# Mutating a minibinder against Streptomyces ribosomal protein S1

The target is small subunit ribosomal protein S1 from Streptomyces.

Target sequence: MQNINNLQPGTVCRGVVTAASATILFVDLDGVPGVVTAPNLSWRRFTHPEQVAQIGEEVVAVVLSIDTDRNQVSLSLKELQHDPFVDFAATQLGTTTTGTVDKVTPIGVFLTLQQDISGLLPAADLTGALKSAEIGEEYNVVVSSINLNERRITLAPTG

Starting minibinder: RIDKKKIYEALKELAYEELENFKIQTKEEKEFKEKVEEILDEIEKFLKDDKKFFKSMKKLGKIIKDYFGDFYASELLFYIEFAR

Co-folded model of the target and the binder:
């Protein structure tokens, strides 16, 4: 039986998923209850936590904090996963890429560049066919700026 | 200058899209939905008060980010940056 006193923030541990709600995976750490909330599950979009790890599955997690009042440990799965945004940020600044229109909004056009990676072409910069863009249409766009901390990509029209 | 009423309507659509993406069922999850709805009402209330309008928009972005994660808050946070 795992002793909660052997866990501290940063500890890497194994556990088994025991249950899920709409936004939480519950994990048994060899007798110590753990939770993974939605922000800590995945760098990818999901609609239910079981898409990340199924009930009965063994997972490897990082301890974020110990909650002695609830007798539970807060965990992260995503800290041990590859973050695709980092690869995008390291390689795509200043490039021209194809985006697919996802939303047309008052502040501009959001385009999907890769799975779960999108950018905004601001309304003030819309030119040509982009002024009448419709969902599903493809356009070449320039990756004009990236903010890694905010996970934001701003796009520009091609020249 | 972007019309704050249009910004509010787009934020409302975005917020409900995120809520619908997850199949809210438990009492705790429904209480979170109600909190989101209360903040949306607050944003609409402050359409004529720029400081309070954008403060309430930031509040919405934070609670969505804290509950669902960065991926689900990213578009909302763009609205805060580009609507000013």
């Amino acid at each position: 039986m795992q002793n909660i006193n052997n866990l501290q923030p940063g500890t890497v541990c194994r556990g088994v998923v025991t249950a899920a709600s709409a936004t939480i995976l519950f994990v048994d750490l060899d007798g110590v209850p753990g939770v993974v909330t939605a922000p800590n599950l995945s760098w990818r979009r999901f609609t239910h936590p079981e898409q990340v790890a199924q009930i009965g599955e063994e997972v490897v997690a990082v301890v974020l904090s110990i909650d002695t009042d609830r007798n539970q440990v807060s965990l992260s799965l995503k800290e041990l996963q590859h973050d695709p945004f980092v690869d995008f940020a390291a390689t795509q600044l200043g490039t021209t890429t194809t985006g697919t229109v996802d939303k047309v909004t008052p502040i501009g056009v959001f385009l999907t560049l890769q799975q779960d990676i999108s950018g905004l072409l601001p309304a003030a910069d819309l030119t040509g066919a982009l002024k009448s863009a419709e969902i599903g249409e493809e356009y070449n766009v320039v990756v004009s700026s990236i903010n890694l901390n905010e996970r934001r990509i701003t796009l520009a029209p091609t020249g | 200058r972007i019309d704050k009423k249009k910004i509010y309507e787009a934020l409302k659509e975005l917020a409900y899209e995120e809520l619908e993406n997850f199949k809210i069922q438990t009492k705790e999850e429904k209480e979170f939905k109600e909190k989101v709805e209360e903040i949306l009402d607050e944003i609409e209330k402050f359409l004529k008060d720029d400081k309070k309008f954008f403060k309430s928009m930031k509040k919405l972005g934070k609670i969505i980010k804290d509950y669902f994660g960065d991926f689900y808050a990213s578009e909302l946070l763009f609205y805060i940056e580009f609507a000013r």

All structures and effects described here are computed predictions, and none has been checked by experiment.

## F68L

F68, in the binder's third helix, rests against target T23. With leucine there, predicted affinity is essentially unchanged. L68 only grazes target T23, A38 and P39, so the aromatic ring appears dispensable.

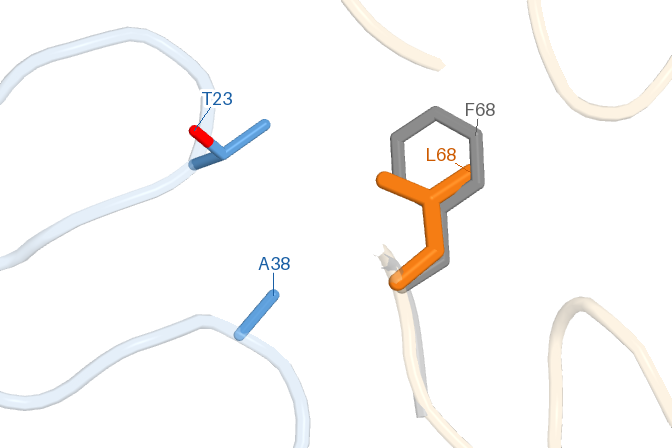
F68L near target T23 and A38, with the old side chain gray, the new one orange and target residues blue. Throughout, dashed lines are the polar contacts of just the one model drawn; the discussion ignores those that don't recur across predictions.

## F71W

In helix 4, binder F71 packs against target R45 and D116. The tryptophan design is expected to bind about as well as the parent. W71 spreads across target W43, R44, R45 and R151, but the broader contact brings no evident benefit.

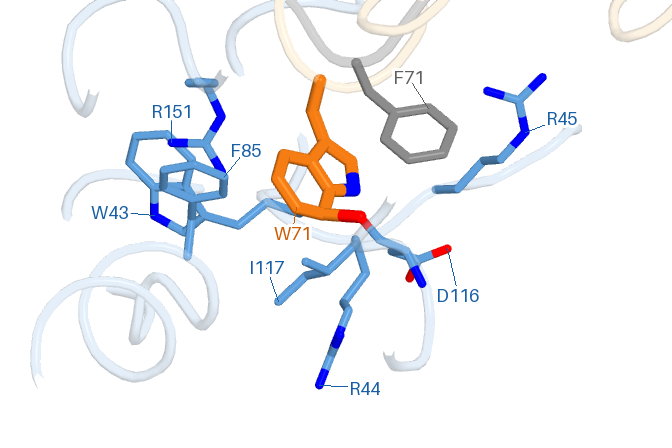
F71W among target W43, R44, R45, D116 and R151.

## F78L

Binder F78, also in helix 4, nestles among target F110, L120, R152 and I153. Leucine lowers the predicted affinity. L78 keeps F110 and R152 but no longer reaches L120 or I153, suggesting that it fills this largely hydrophobic site less well than a ring.

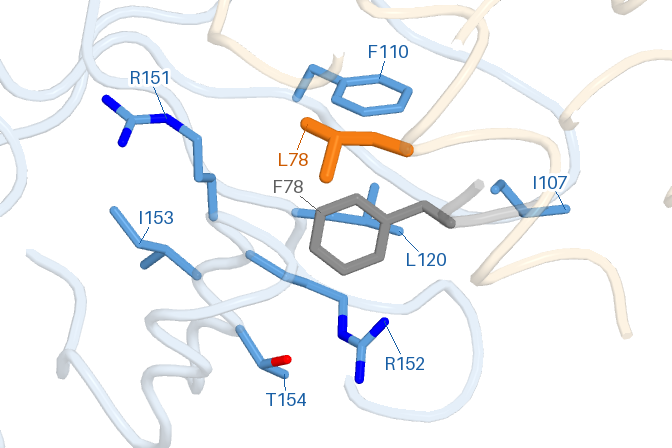
F78L with target F110, L120, R152 and I153.

## F68A

This mutation trims binder F68, which contacts target T23, to a methyl group. The design is expected to be a weaker binder. A68 loses T23, and binder F22 loses target F46. Since leucine is tolerated, position 68 probably needs some hydrophobic bulk to support the surrounding packing.

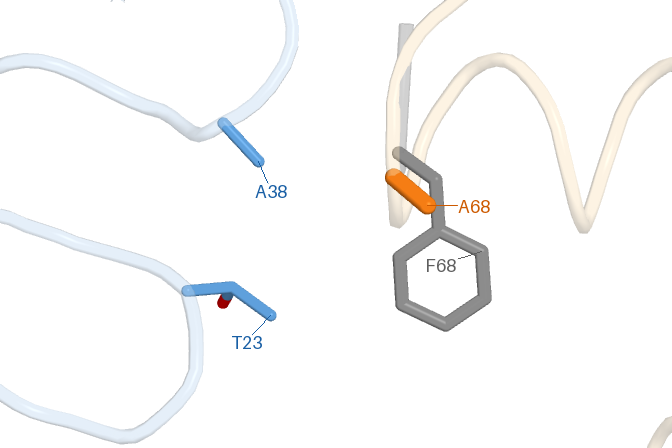
F68A beside target T23 and A38.

## E17Y/L77Y

Binder E17, in helix 1, forms a salt bridge with target K103, while L77, in helix 4, makes a backbone hydrogen bond to target R152. Predicted affinity holds steady with both changed to tyrosine. Y17 has no lasting target contact, and Y77 just brushes E150 and R152. The salt bridge may be expendable, or the mutations may offset each other.

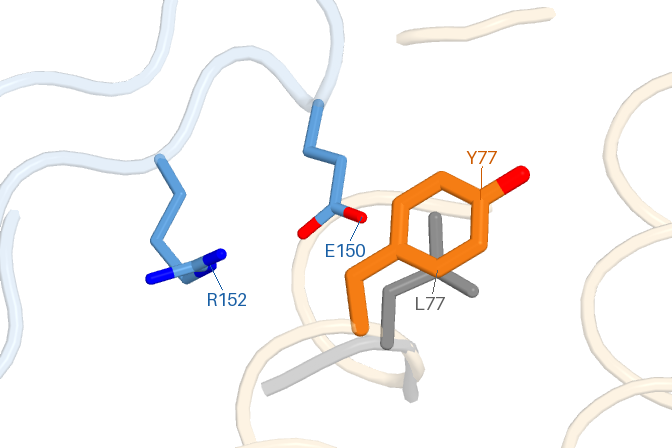
L77Y next to target E150 and R152.

## E17F/F68E

Here the binder gives up both E17, the partner of target K103, and F68, which lies on target T23. Predicted affinity is far lower. Neither new residue engages the target appreciably, and binder F22 and Y72 lose their contacts with target F46. A charge at 68 plausibly disrupts hydrophobic packing, though E17F may share the blame.

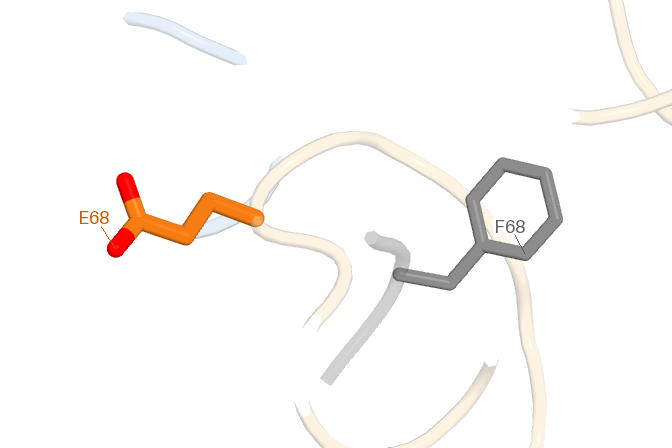
F68E, with the old binder overlaid on the new pose and no target residue close enough to draw.

## F71Q

Glutamine replaces the binder ring that lies against target R45 and D116. This design is expected to be a stronger binder, and it becomes the parent. Q71 hydrogen bonds to the backbone of target S42, and its own backbone bonds to R45. Binder N21 and F22 also gain packing on target T47 and T23, respectively. The loop's exposed backbone seems to reward a polar partner more than a larger ring.

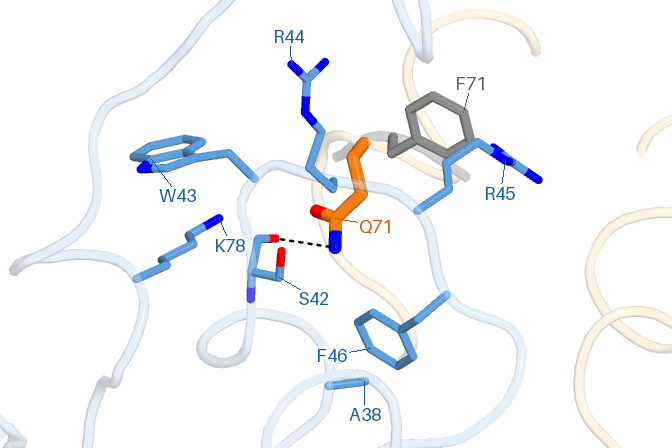
F71Q beside target S42, W43, R44 and R45.

## A10V

In helix 1, binder A10 touches target P106. Valine leaves predicted affinity about where it was. V10 also reaches target T105, but this small addition apparently matters little.

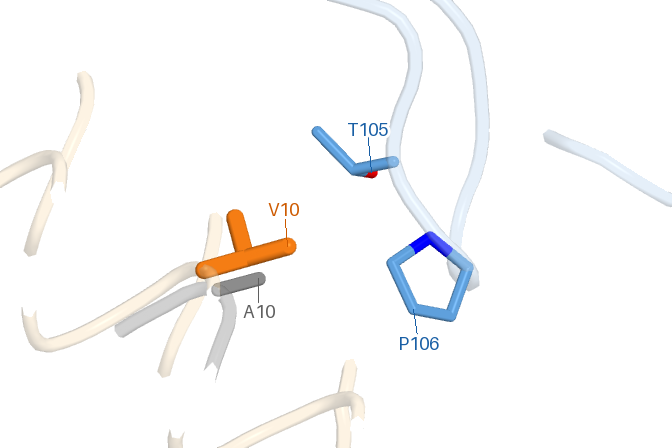
A10V against target T105 and P106.

## D66W

Binder D66, in helix 3, lies at the fringe of the interface near target P39. The tryptophan design is expected to bind much like the parent. W66 also only skims P39, so its large ring probably has little to pack against.

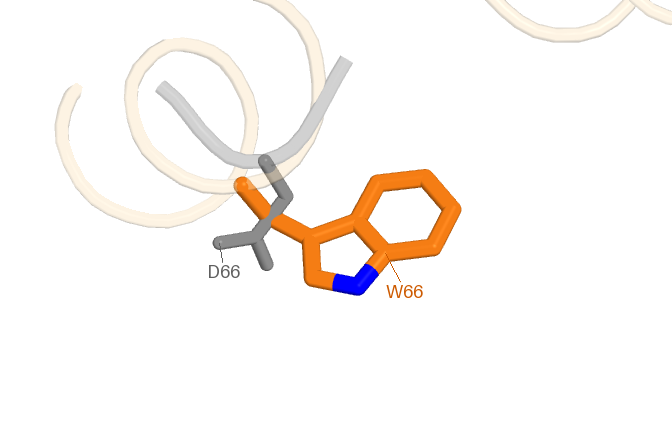
D66W, with no target residue near enough to be drawn.

## E29K/E81R

Binder E29, in helix 2, hydrogen bonds to target S21 and the A22 backbone, and E81, in helix 4, packs against target R152. Reversing both charges gives a design expected to be a much weaker binder. K29 has no stable contact, R81 hardly meets E150 or R152, and binder N21 and F22 lose target F46. Added positive charge may suit this arginine-rich surface poorly, but the two effects cannot be separated.

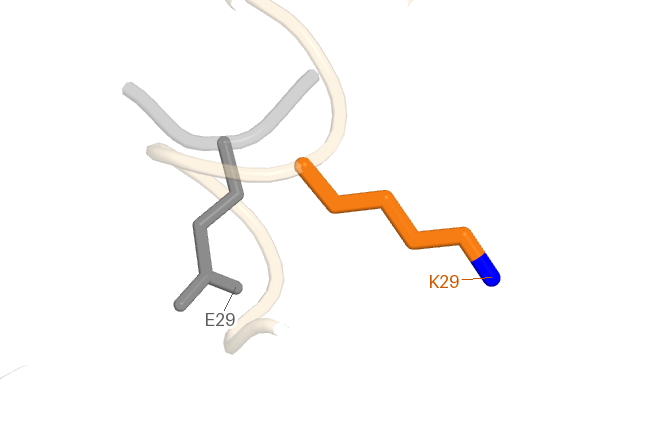
E29K, with the old binder superimposed on the new pose and no target residue within drawing range.

## E18Q/Y72K

Binder E18, in helix 1, forms a salt bridge with target R45. Y72, in helix 4, packs on target R45 and F46 and hydrogen bonds to the F46 backbone. With both mutated, predicted affinity drops sharply. Q18 makes no steady contact, and K72 scarcely reaches F46. Removing an acid and a ring while adding a cation near R45 is a likely cause.

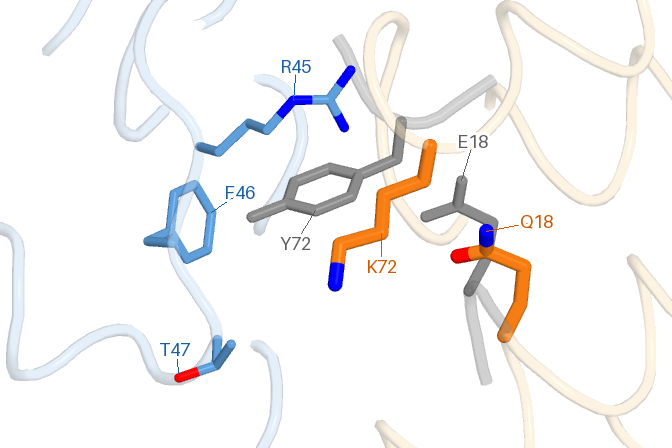
E18Q/Y72K near target R45, F46 and T47.

## E29Y

This design changes only binder E29, the partner of target S21 and A22. Predicted affinity is similar to the parent's. Y29 has no persistent target contact, so those hydrogen bonds appear optional. The earlier double charge reversal therefore probably suffers from something beyond their loss.

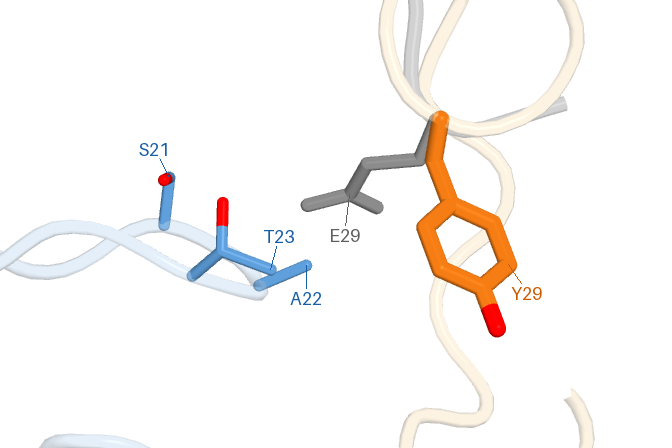
E29Y near target S21, A22 and T23.

## F22Q/Q71L

Binder F22, in helix 1, packs against target A22, T23, F46 and T47, while Q71 bonds to target S42 and R45. The double mutant is expected to be a far weaker binder. Q22 retains only glancing contact with F46 and T47. L71 packs along W43 to R45 and keeps its backbone bond to R45, but loses the S42 bond. Both the missing ring and the missing amide could contribute.

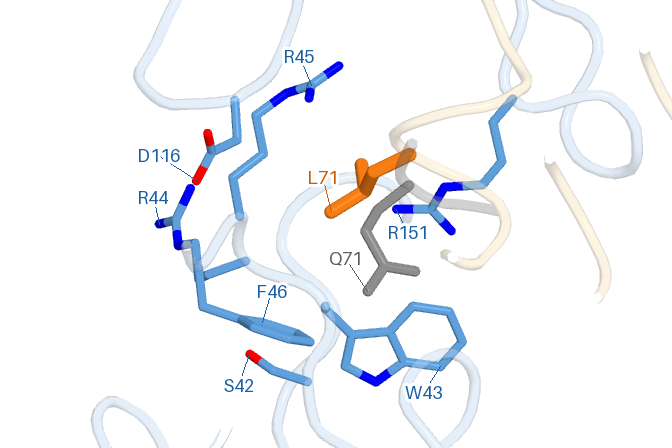
Q71L alongside target S42, W43, R44 and R45.

## Y72R

Arginine replaces binder Y72, which lies on target R45 and F46 and bonds to the F46 backbone. Predicted affinity is lower. R72 preserves the hydrogen bond and the R45 packing, but loses packing on F46 and brings its charge close to R45. Repulsion and the lost ring are likely reasons, consistent with the lysine design.

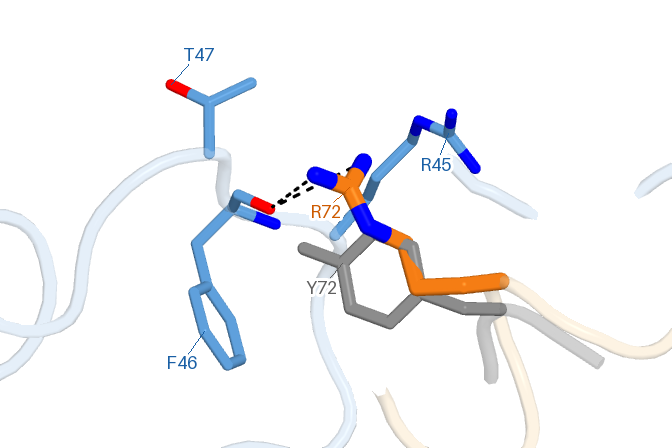
Y72R with target R45, F46 and T47.

## F78H

In the current parent, binder F78 contacts target L120, R152 and I153. Histidine raises the predicted affinity, making this design the new parent. H78 packs against target F110, L120 and R152 and hydrogen bonds to the I153 backbone. Unlike leucine, it keeps a flat ring in the site, and its polar nitrogens may suit the nearby backbone.

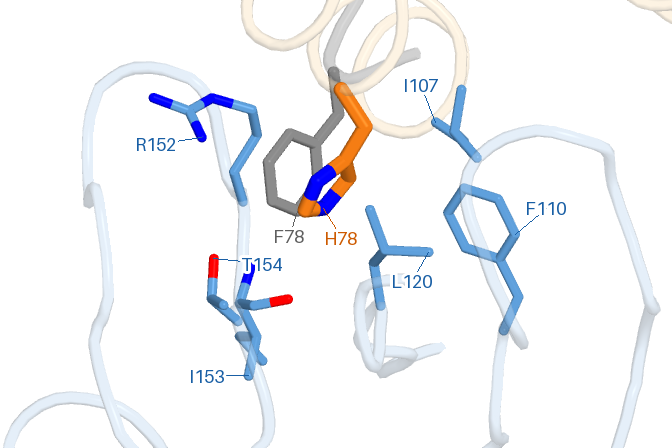
F78H among target F110, L120, R152 and I153.

## D70M/L77Y

In helix 4, binder D70 only brushes target K78 and R151, and L77 packs on target E150 and R152. This pair is expected to make a stronger binder and is carried forward. M70 packs against E150 and R151, while Y77 keeps the leucine's partners. Better coverage of these long side chains' carbon portions may explain the gain, which comes even as binder H78 loses its bond to target I153. Neither mutation is tested alone, so the credit stays with the pair.

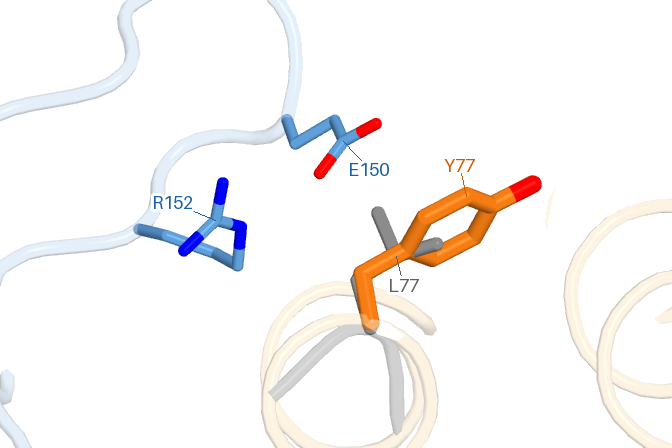
L77Y against target E150 and R152.

## I2P

I2, in the binder's N-terminal loop, has no steady target contact in this parent. Proline makes no appreciable difference to predicted affinity. P2 touches target P106, but this contact seems too peripheral to help.

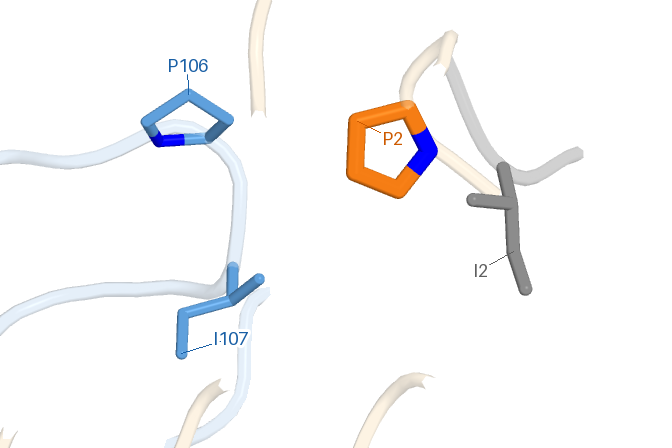
I2P near target P106 and I107.

## E18L

Leucine takes the place of binder E18, the salt-bridge partner of target R45. The design is expected to bind about as well as the parent. L18 makes no lasting contact, so the bridge looks dispensable here. That points toward Y72K as the main liability in E18Q/Y72K, although the parent and substitution differ.

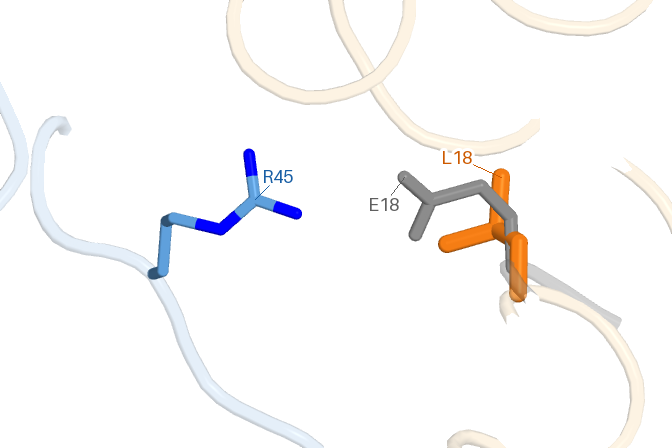
E18L near target R45.

## The final design

The best design carries D70M/F71Q/L77Y/F78H, all in helix 4. Its predicted affinity is far higher than that of the starting minibinder, and its interface is modelled with confidence.

Final sequence: RIDKKKIYEALKELAYEELENFKIQTKEEKEFKEKVEEILDEIEKFLKDDKKFFKSMKKLGKIIKDYFGMQYASELYHYIEFAR

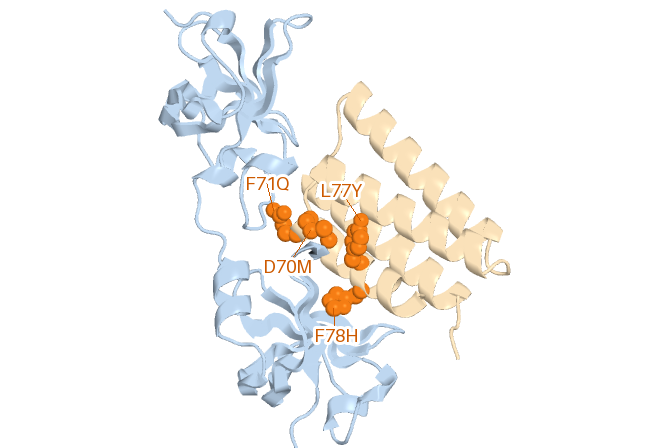
The final complex, with the target pale blue, the binder pale orange and the mutated side chains as orange spheres.

## What this target wants from a binder

The predictions favor a binder whose fourth helix bridges the target's S42–T47 loop and the surface formed by F110, L120 and E150–R152. At the loop, they favor glutamine at binder position 71, bonding to the target backbone, and tyrosine at 72, lying on target R45. Binder F22 on target T23 and F46 is worth keeping, though it is never mutated alone, and position 68 needs a sizeable hydrophobe such as phenylalanine or leucine.

On the other surface, position 78 prefers a ring, with histidine ahead of phenylalanine, and methionine at 70 with tyrosine at 77 is favored as a pair. Binder Y79 and F82 cover target I107, and E75 and E81 pair with target K103 and R152, but their individual contributions are untested.

The predictions argue against positive charge at 72, leucine at 78, alanine at 68, and the combinations E17F/F68E, E29K/E81R and F22Q/Q71L. The changes at peripheral positions 2, 10 and 66 offer little, as does a larger ring at 71, while the polar contacts of E18 and E29 can each be given up at little predicted cost.